# Reshaping a minibinder's interface with an Aha1-like domain

The starting design is a 64-residue minibinder with two helices and three strands. It sits with its strands against a helix of its target, an Activator of Hsp90 ATPase homologue 1/2-like C-terminal domain-containing protein from Bacillales.

Target: MEVPRQGLLPDIRMMQVVDFPIQKVWEAIATSEGIAAWFMLNDFKPALGHMFFVDASPIGLIPCKVTLIDPPNRLSYEWGKDWLLTFELRDLDGQTELTVVHSGWDVNKVAESGRTHTVAHEKLSLAWTVLINRLVRRAIKK

Starting design: MDEEIEEELEEIAKKHGVHVWFSDAAPYENDTYIVLIMDFSDELKKEIEELFKKHGYKVIFIDL

Predicted complex (target, then binder):
Amino acid sequence: MEVPRQGLLPDIRMMQVVDFPIQKVWEAIATSEGIAAWFMLNDFKPALGHMFFVDASPIGLIPCKVTLIDPPNRLSYEWGKDWLLTFELRDLDGQTELTVVHSGWDVNKVAESGRTHTVAHEKLSLAWTVLINRLVRRAIKK
Amino acid sequence: MDEEIEEELEEIAKKHGVHVWFSDAAPYENDTYIVLIMDFSDELKKEIEELFKKHGYKVIFIDL
């Protein structure tokens, strides 16, 4: 797999169809309790422009900002200085197509962890598989 | 995953002051778990490896 060009890394994009109604999946991604169950402790509120923190100990508190919210279909928030997390939900006759996009990657940047974006990108490309499985197994109320 | 493993893993993570996430064994083989960690430590990895080995599993770490 080739890097597209110097300076940019491709978005991490993961899609999974889950056997839950769209509103249940929405609650897992767009509430503080839902996010805490699969991701990190946080003080998220589902309001455009709202600033919040996620607890990424031992790295520390990461500032985030809601940049788009369209219930029950779309949520985006900035994660730290460089990254954007986008969640898209599409109803499939009672099931939900969940797509997660992690964007803002640049080979010339260093993440809050102290790792280069290149190293973090490789690791997070695998980590999102685990995080999505955790979301499906733990964060969606049955 | 075995509830006992999950509880022990959370205790190890608490002891080290880090977040540890895990998945089911299936993504890579029936006998392997993927474990996410936020602060890499050889001591932490060794403890987690021994926990999973005690239950018959291998571990792949993703250090964020």

The binder's Ile34, Leu36 and Ile62 cover a largely nonpolar stretch of that helix, around the target's Ala127 and Val130. Further along, the binder's Glu6 and Asp24 pair with the target's Arg138 and Arg137, while its Trp21 reaches the target's Phe39 and Met40. Binder loops rest near the target's Pro58.

All structures here, and all verdicts on whether binding rises, falls or holds, come from computation rather than measurement. Each trial makes one or more substitutions in the best design so far, called the reference.

## The loops and the binder's C-terminus

Q: How would G17W/M38I/I62D change the interaction with the target?

A: It is predicted to change little, so the reference stays. Binder Trp17 finds no steady partner, and loop residue 38 shifts from the target's Ala56 to Pro58. On the third strand, Asp62 gives up Ile62's contact with target Leu126 but hydrogen-bonds to the backbone of Ala127. Gains and losses may cancel.

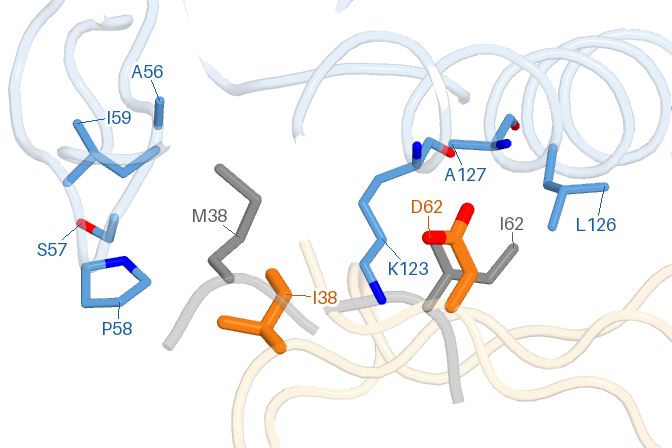
I62D and M38I near the target's Ala56, Pro58, Lys123 and Ala127, with old side chains in gray, new ones in orange and target residues in blue. Dashes in these pictures mark polar contacts in a single prediction; the text counts only contacts that most of the models share.

Q: Would swapping the reference for the H19N variant improve our hit?

A: Yes, the predicted improvement is large, and H19N is carried forward. The binder's His19 only grazes the target's Ser57. Asn19 hydrogen-bonds to the backbones of target Asp55 and Ser57, and its own backbone pairs with Ser57 too. A short amide seems to have the right reach to fasten this loop to exposed target backbone.

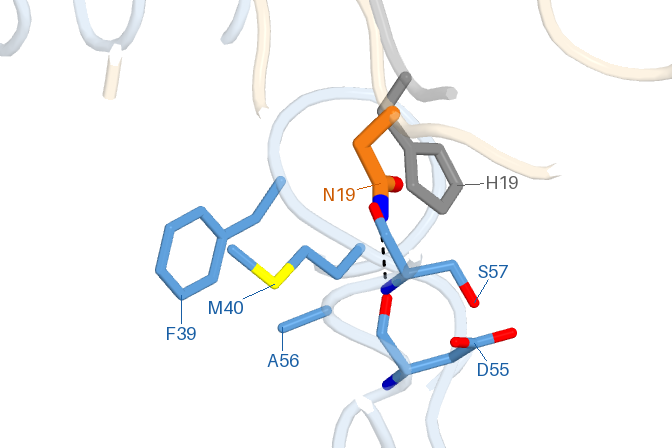
H19N beside the target's Asp55, Ala56 and Ser57.

Q: Does L64T help or hurt binding?

A: It hurts in the prediction, and Leu64 stays. This last binder residue lies against the target's Lys123 and Leu124, with its backbone hydrogen-bonded to Arg115. Threonine keeps only the Leu124 contact, and binder Ile62 also loses Lys123. The shorter, more polar side chain probably covers this patch less well.

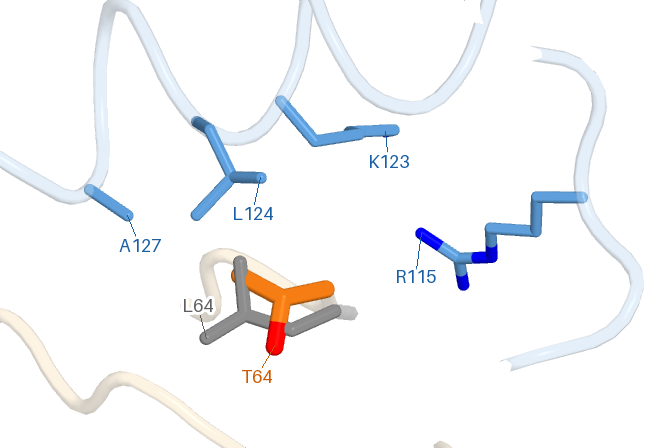
L64T with the target's Arg115, Lys123 and Leu124.

Q: What would E3D/T32A/M38Y do to the interaction?

A: It is expected to strengthen it, and all three substitutions enter the reference. Binder positions 3 and 32 make no steady target contact before or after in this comparison. Where Met38 touches the target's Met40 and Ala56, Tyr38 lies against Pro58, Ile59 and Ser113. A broad ring plausibly suits that surface, but its share of the gain is not isolated.

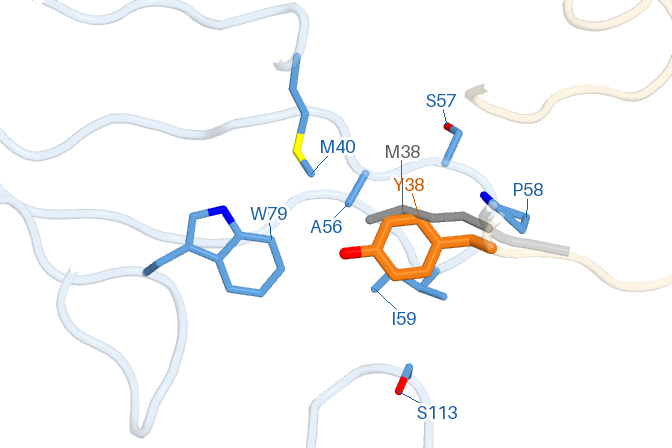
M38Y among the target's Met40, Ala56, Pro58, Ile59 and Ser113.

## The edge along the target's arginines

Q: Would the E6Y variant be an improvement on the reference?

A: No, it is a predicted setback and is dropped. Glu6, on the binder's first helix, forms salt bridges with the target's Arg134 and Arg138. Tyrosine still leans on Arg138 but has no charge to offer, and binder Phe22 loses its backbone hydrogen bond to Arg134. New contacts from binder Asp24 apparently do not compensate.

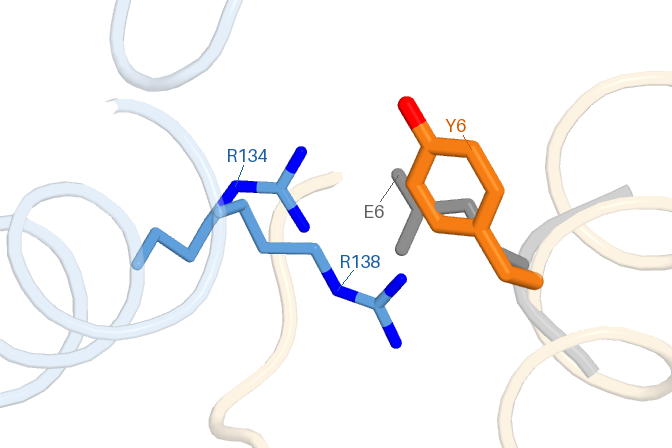
E6Y facing the target's Arg134 and Arg138.

Q: Is F22L a help or a hindrance to binding?

A: Neither, by the computation, so Phe22 remains. This residue on the binder's first strand hydrogen-bonds through its backbone to the target's Arg134; with leucine, the partner becomes Arg137. Because the link uses the backbone, the aromatic ring may matter little.

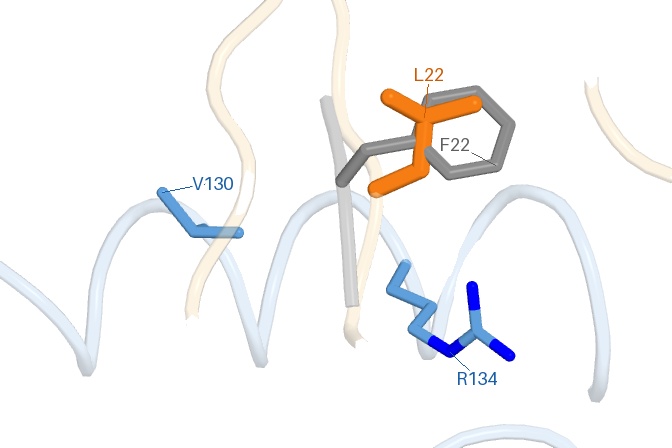
F22L near the target's Val130 and Arg134.

## The third strand and the loop near Ser57

Q: How would D63L alter the interaction?

A: It is predicted to strengthen it, and Leu63 joins the reference. Asp63, on the binder's third strand, has a backbone hydrogen bond to the target's Arg115, though the starting design's salt bridge there has been gone since H19N. Leucine only brushes Arg115 and Lys123, while binder Tyr38 gains a backbone hydrogen bond to Arg115. The benefit may be indirect, with an uncharged neighbour letting that arginine settle differently.

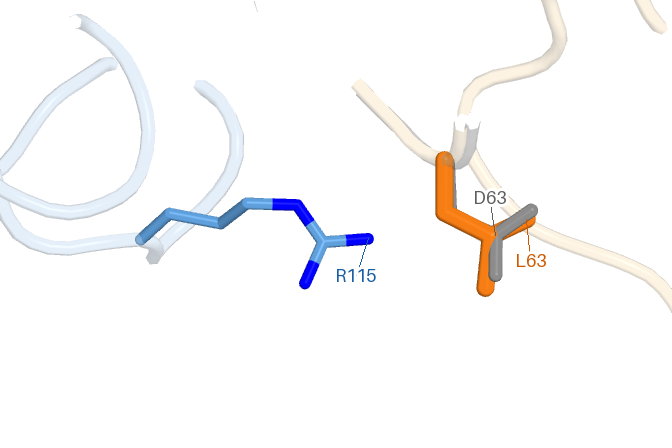
D63L next to the target's Arg115.

Q: Would trading the reference for G17H give a better hit?

A: No, it is modelled as a lateral move, and Gly17 stays. Glycine and histidine alike only skim the target's Ser57 and Pro58. Tryptophan found no partner here either, suggesting that this binder loop position is peripheral.

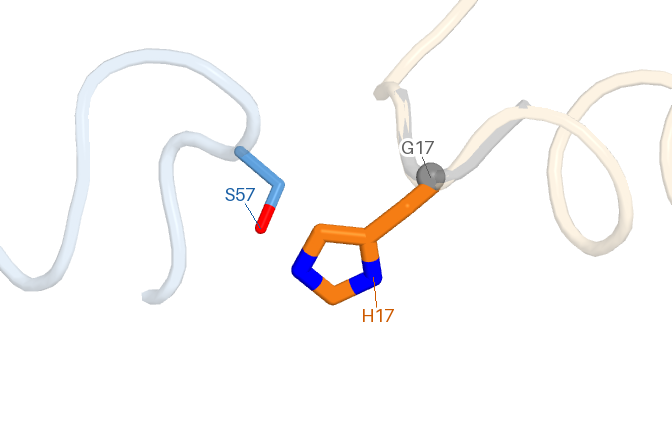
G17H beside the target's Ser57.

Q: Does D2E/E47D/L63D hurt or help?

A: It hurts predicted binding badly and is discarded. On the binder's first helix, Glu2 keeps Asp2's salt bridge to the target's Arg138 but loses Arg137. Position 47 has no steady target contact either way, and Asp63 hardly touches the target. Binder Tyr38, however, loses target Ser113 and Arg115, and Ile62 loses Lys123. Undoing D63L is a reasonable suspect, though the three effects are entangled.

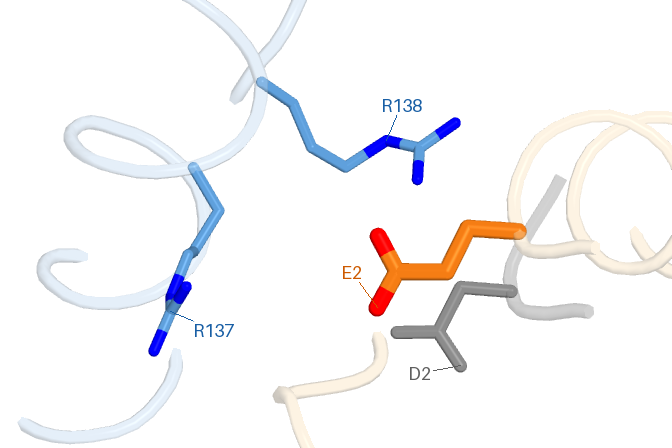
D2E with the target's Arg137 and Arg138.

## The face of the target helix and its charged rim

Q: How would L36V affect the interaction?

A: It likely wouldn't change it, according to the model, and Leu36 is kept. From the binder's second strand, leucine meets the target's Ala127, Val130 and Leu131. Valine no longer reaches Leu131, while binder Leu64 regains target Lys123. The site appears to tolerate a smaller branched hydrophobe.

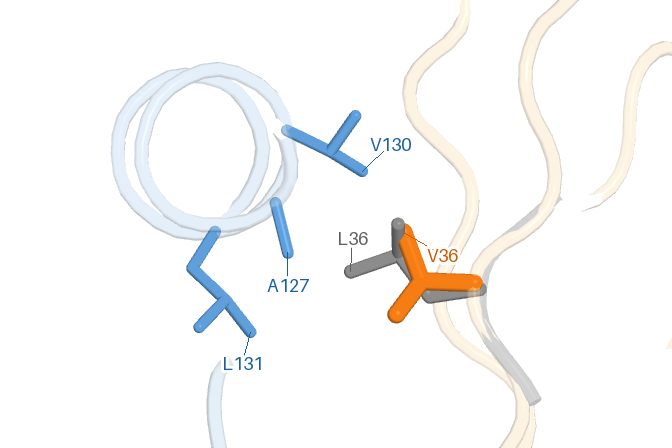
L36V against the target's Ala127, Val130 and Leu131.

Q: Would switching to D24P improve on the reference?

A: No, the prediction is a sideways step, so Asp24 remains. This residue on the binder's first strand forms a salt bridge with the target's Arg137, and proline rests against the same arginine instead. Nonpolar contact seems able to stand in for the charge pair.

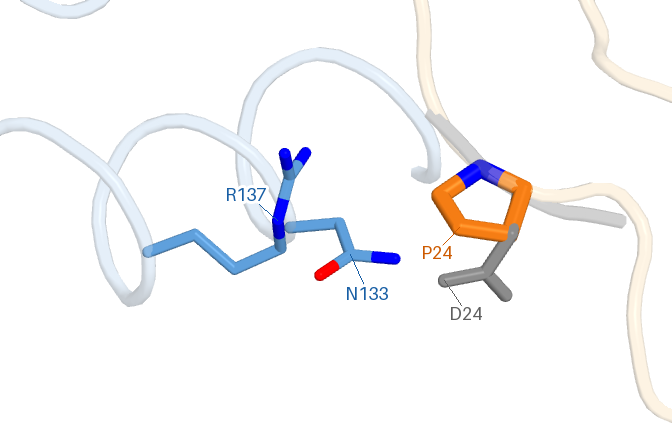
D24P near the target's Asn133 and Arg137.

Q: Does D2E on its own help or hurt binding?

A: Neither, as computed, and the reference is unchanged. Binder Glu2 loses the salt bridge to the target's Arg137, keeps the one to Arg138 and adds a backbone hydrogen bond there. Either acid seems to serve, which points to L63D, E47D or the combination as the cause of the earlier drop.

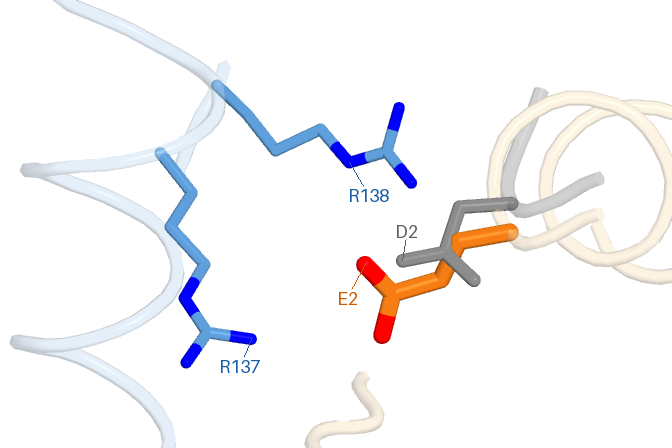
D2E alone, facing the target's Arg137 and Arg138.

## The strands near Val130 and Arg115

Q: How would I34Q/H55Y/L63D change the interaction?

A: It is expected to weaken it, and none of the three is kept. Binder Gln34 touches the target's Val130 as isoleucine does, though it brings a polar group to a nonpolar spot. Position 55 makes no steady target contact. Asp63 recovers its backbone hydrogen bond to target Arg115, while binder Tyr38 again loses Arg115 and Ser113. That recurrence implicates Asp63 without clearing the other substitutions.

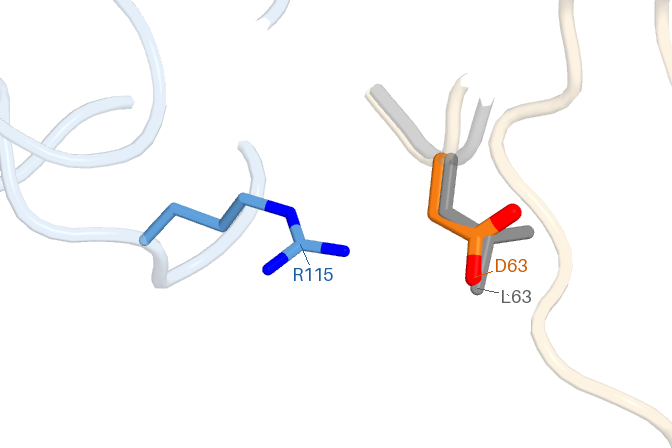
L63D beside the target's Arg115.

Q: Would the L63K variant make a better hit than the reference?

A: No, it is a modelled setback, and Leu63 stays. Binder Lys63 makes more contact with the target's Arg115 than leucine does, including a backbone hydrogen bond, but puts positive charge beside positive charge. Repulsion may contribute, and binder Glu6 also loses its salt bridge to target Arg134. With aspartate trailing leucine as well, this position seems to prefer no charge.

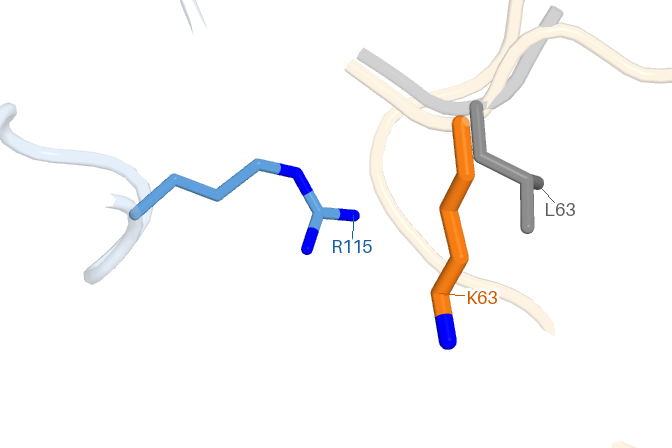
L63K next to the target's Arg115.

## From Arg138 to Phe39 and Ser57

Q: Does E6R help binding or hurt it?

A: It is predicted to hurt, so Glu6 is retained. Arginine on the binder still touches the target's Arg138, but like charges replace the salt bridges to Arg134 and Arg138. As with tyrosine, binder Phe22 loses its hydrogen bond to Arg134. Both results suggest that the negative charge is what counts.

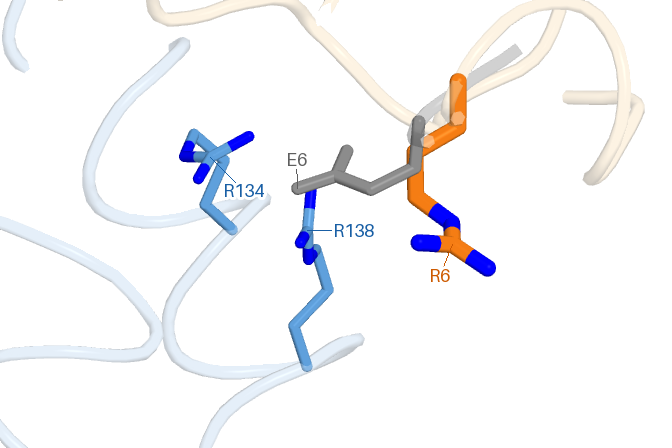
E6R facing the target's Arg134 and Arg138.

Q: What would L36M do to the interaction?

A: It would weaken it sharply in the model, and Leu36 stays. Methionine touches the same target residues, Ala127, Val130 and Leu131, so its own contacts do not explain the drop. Elsewhere, binder Trp21 loses target Phe39 and Glu6 loses its salt bridge to Arg134. Since valine is tolerated, the longer, unbranched chain may disturb how the binder seats.

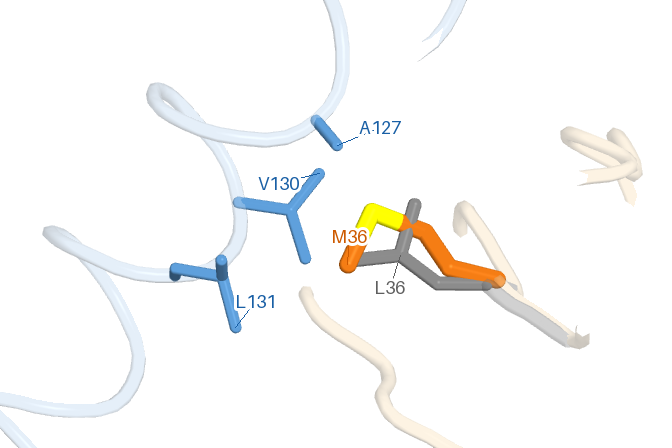
L36M against the target's Ala127, Val130 and Leu131.

Q: Would replacing the reference with S23Y improve our hit?

A: No, it is a large predicted setback and is set aside. Ser23, on the binder's first strand, sits against the target's Val130. With tyrosine, the model cannot place the binder reliably, so no new contacts can be described. The ring may simply be too big for the gap.

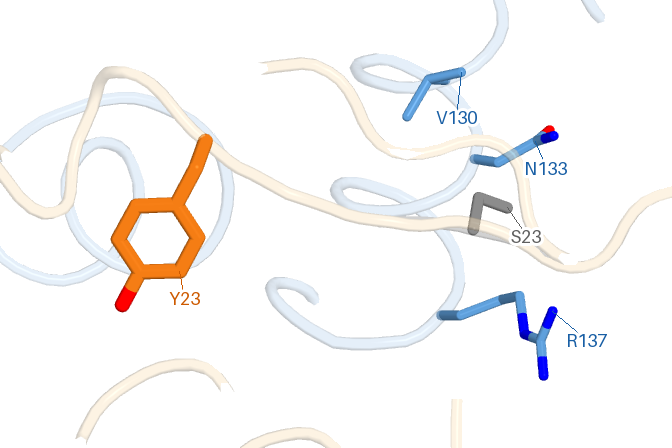
S23Y, overlaid on the reference's pose, with the target's Val130, Asn133 and Arg137.

Q: Does W21L hurt or help binding?

A: It hurts, by the prediction, and Trp21 remains. This tryptophan on the binder's first strand touches the target's Phe39, Met40, Leu131 and Arg134, and hydrogen-bonds to Phe39's backbone. Leucine keeps only Arg134, and polar links from binder Glu6, Asn19 and Asp24 also go. The indole's breadth and hydrogen-bond donor probably both matter.

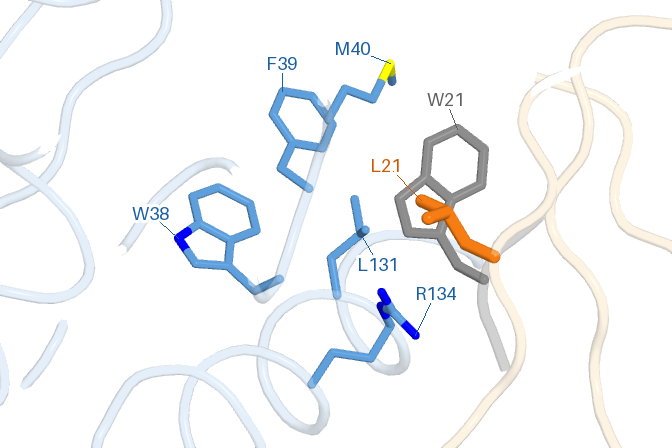
W21L among the target's Phe39, Met40, Leu131 and Arg134.

Q: How would N19Q/S23Q/I62M change the interaction?

A: It is predicted to weaken it greatly, so the reference stands. Binder Gln19 keeps the backbone pairing with the target's Ser57 but loses asparagine's side-chain hydrogen bonds to Asp55 and Ser57. Gln23 moves from target Val130 to Asn133, and Met62 keeps Leu126 but loses Lys123. Overlong side chains may be the common problem, though no single substitution can be blamed.

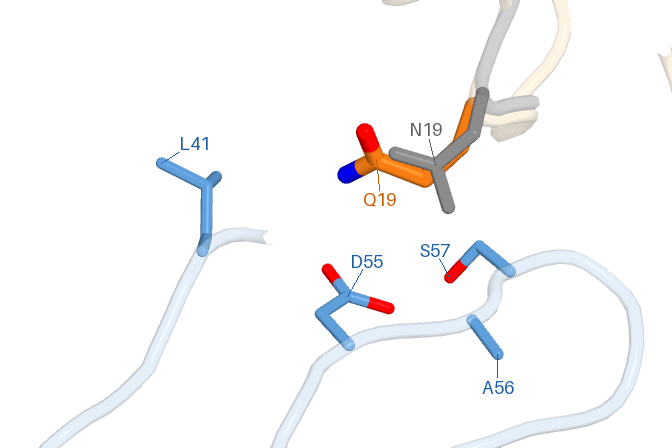
N19Q beside the target's Asp55, Ala56 and Ser57.

## What this target wants from a binder

The best design overall is the reference established by D63L, carrying E3D/H19N/T32A/M38Y/D63L. Its predicted binding is far better than the starting design's, and its interface is modelled with confidence.

Final design: MDDEIEEELEEIAKKHGVNVWFSDAAPYENDAYIVLIYDFSDELKKEIEELFKKHGYKVIFILL

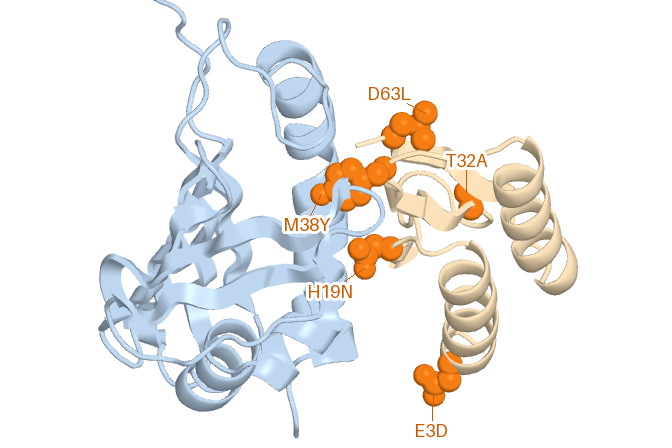
The final complex, with the target in pale blue, the binder in pale orange and side chains that differ from the start as orange spheres.

The predictions favor asparagine at binder position 19, bonding to the backbone of target Asp55 and Ser57, and tryptophan at 21, spanning target Phe39 to Arg134. Tyrosine at 38 appears to suit the target's Pro58 and Ile59, although it arrived with other substitutions.

Against the target helix, they favor a branched hydrophobe at binder position 36, leucine or valine, and a small residue at 23. Binder Ile34 and Ile62 complete that face but were never tested alone. Near the target's Arg115, leucine is preferred at binder positions 63 and 64. The target's Arg134 and Arg138 call for an acid at binder position 6, whereas positions 2, 17, 22 and 24 accept the alternatives tried.

The predictions argue against removing that acid, shrinking Trp21, or placing bulk at 23, methionine at 36, threonine at 64 or either charge at 63.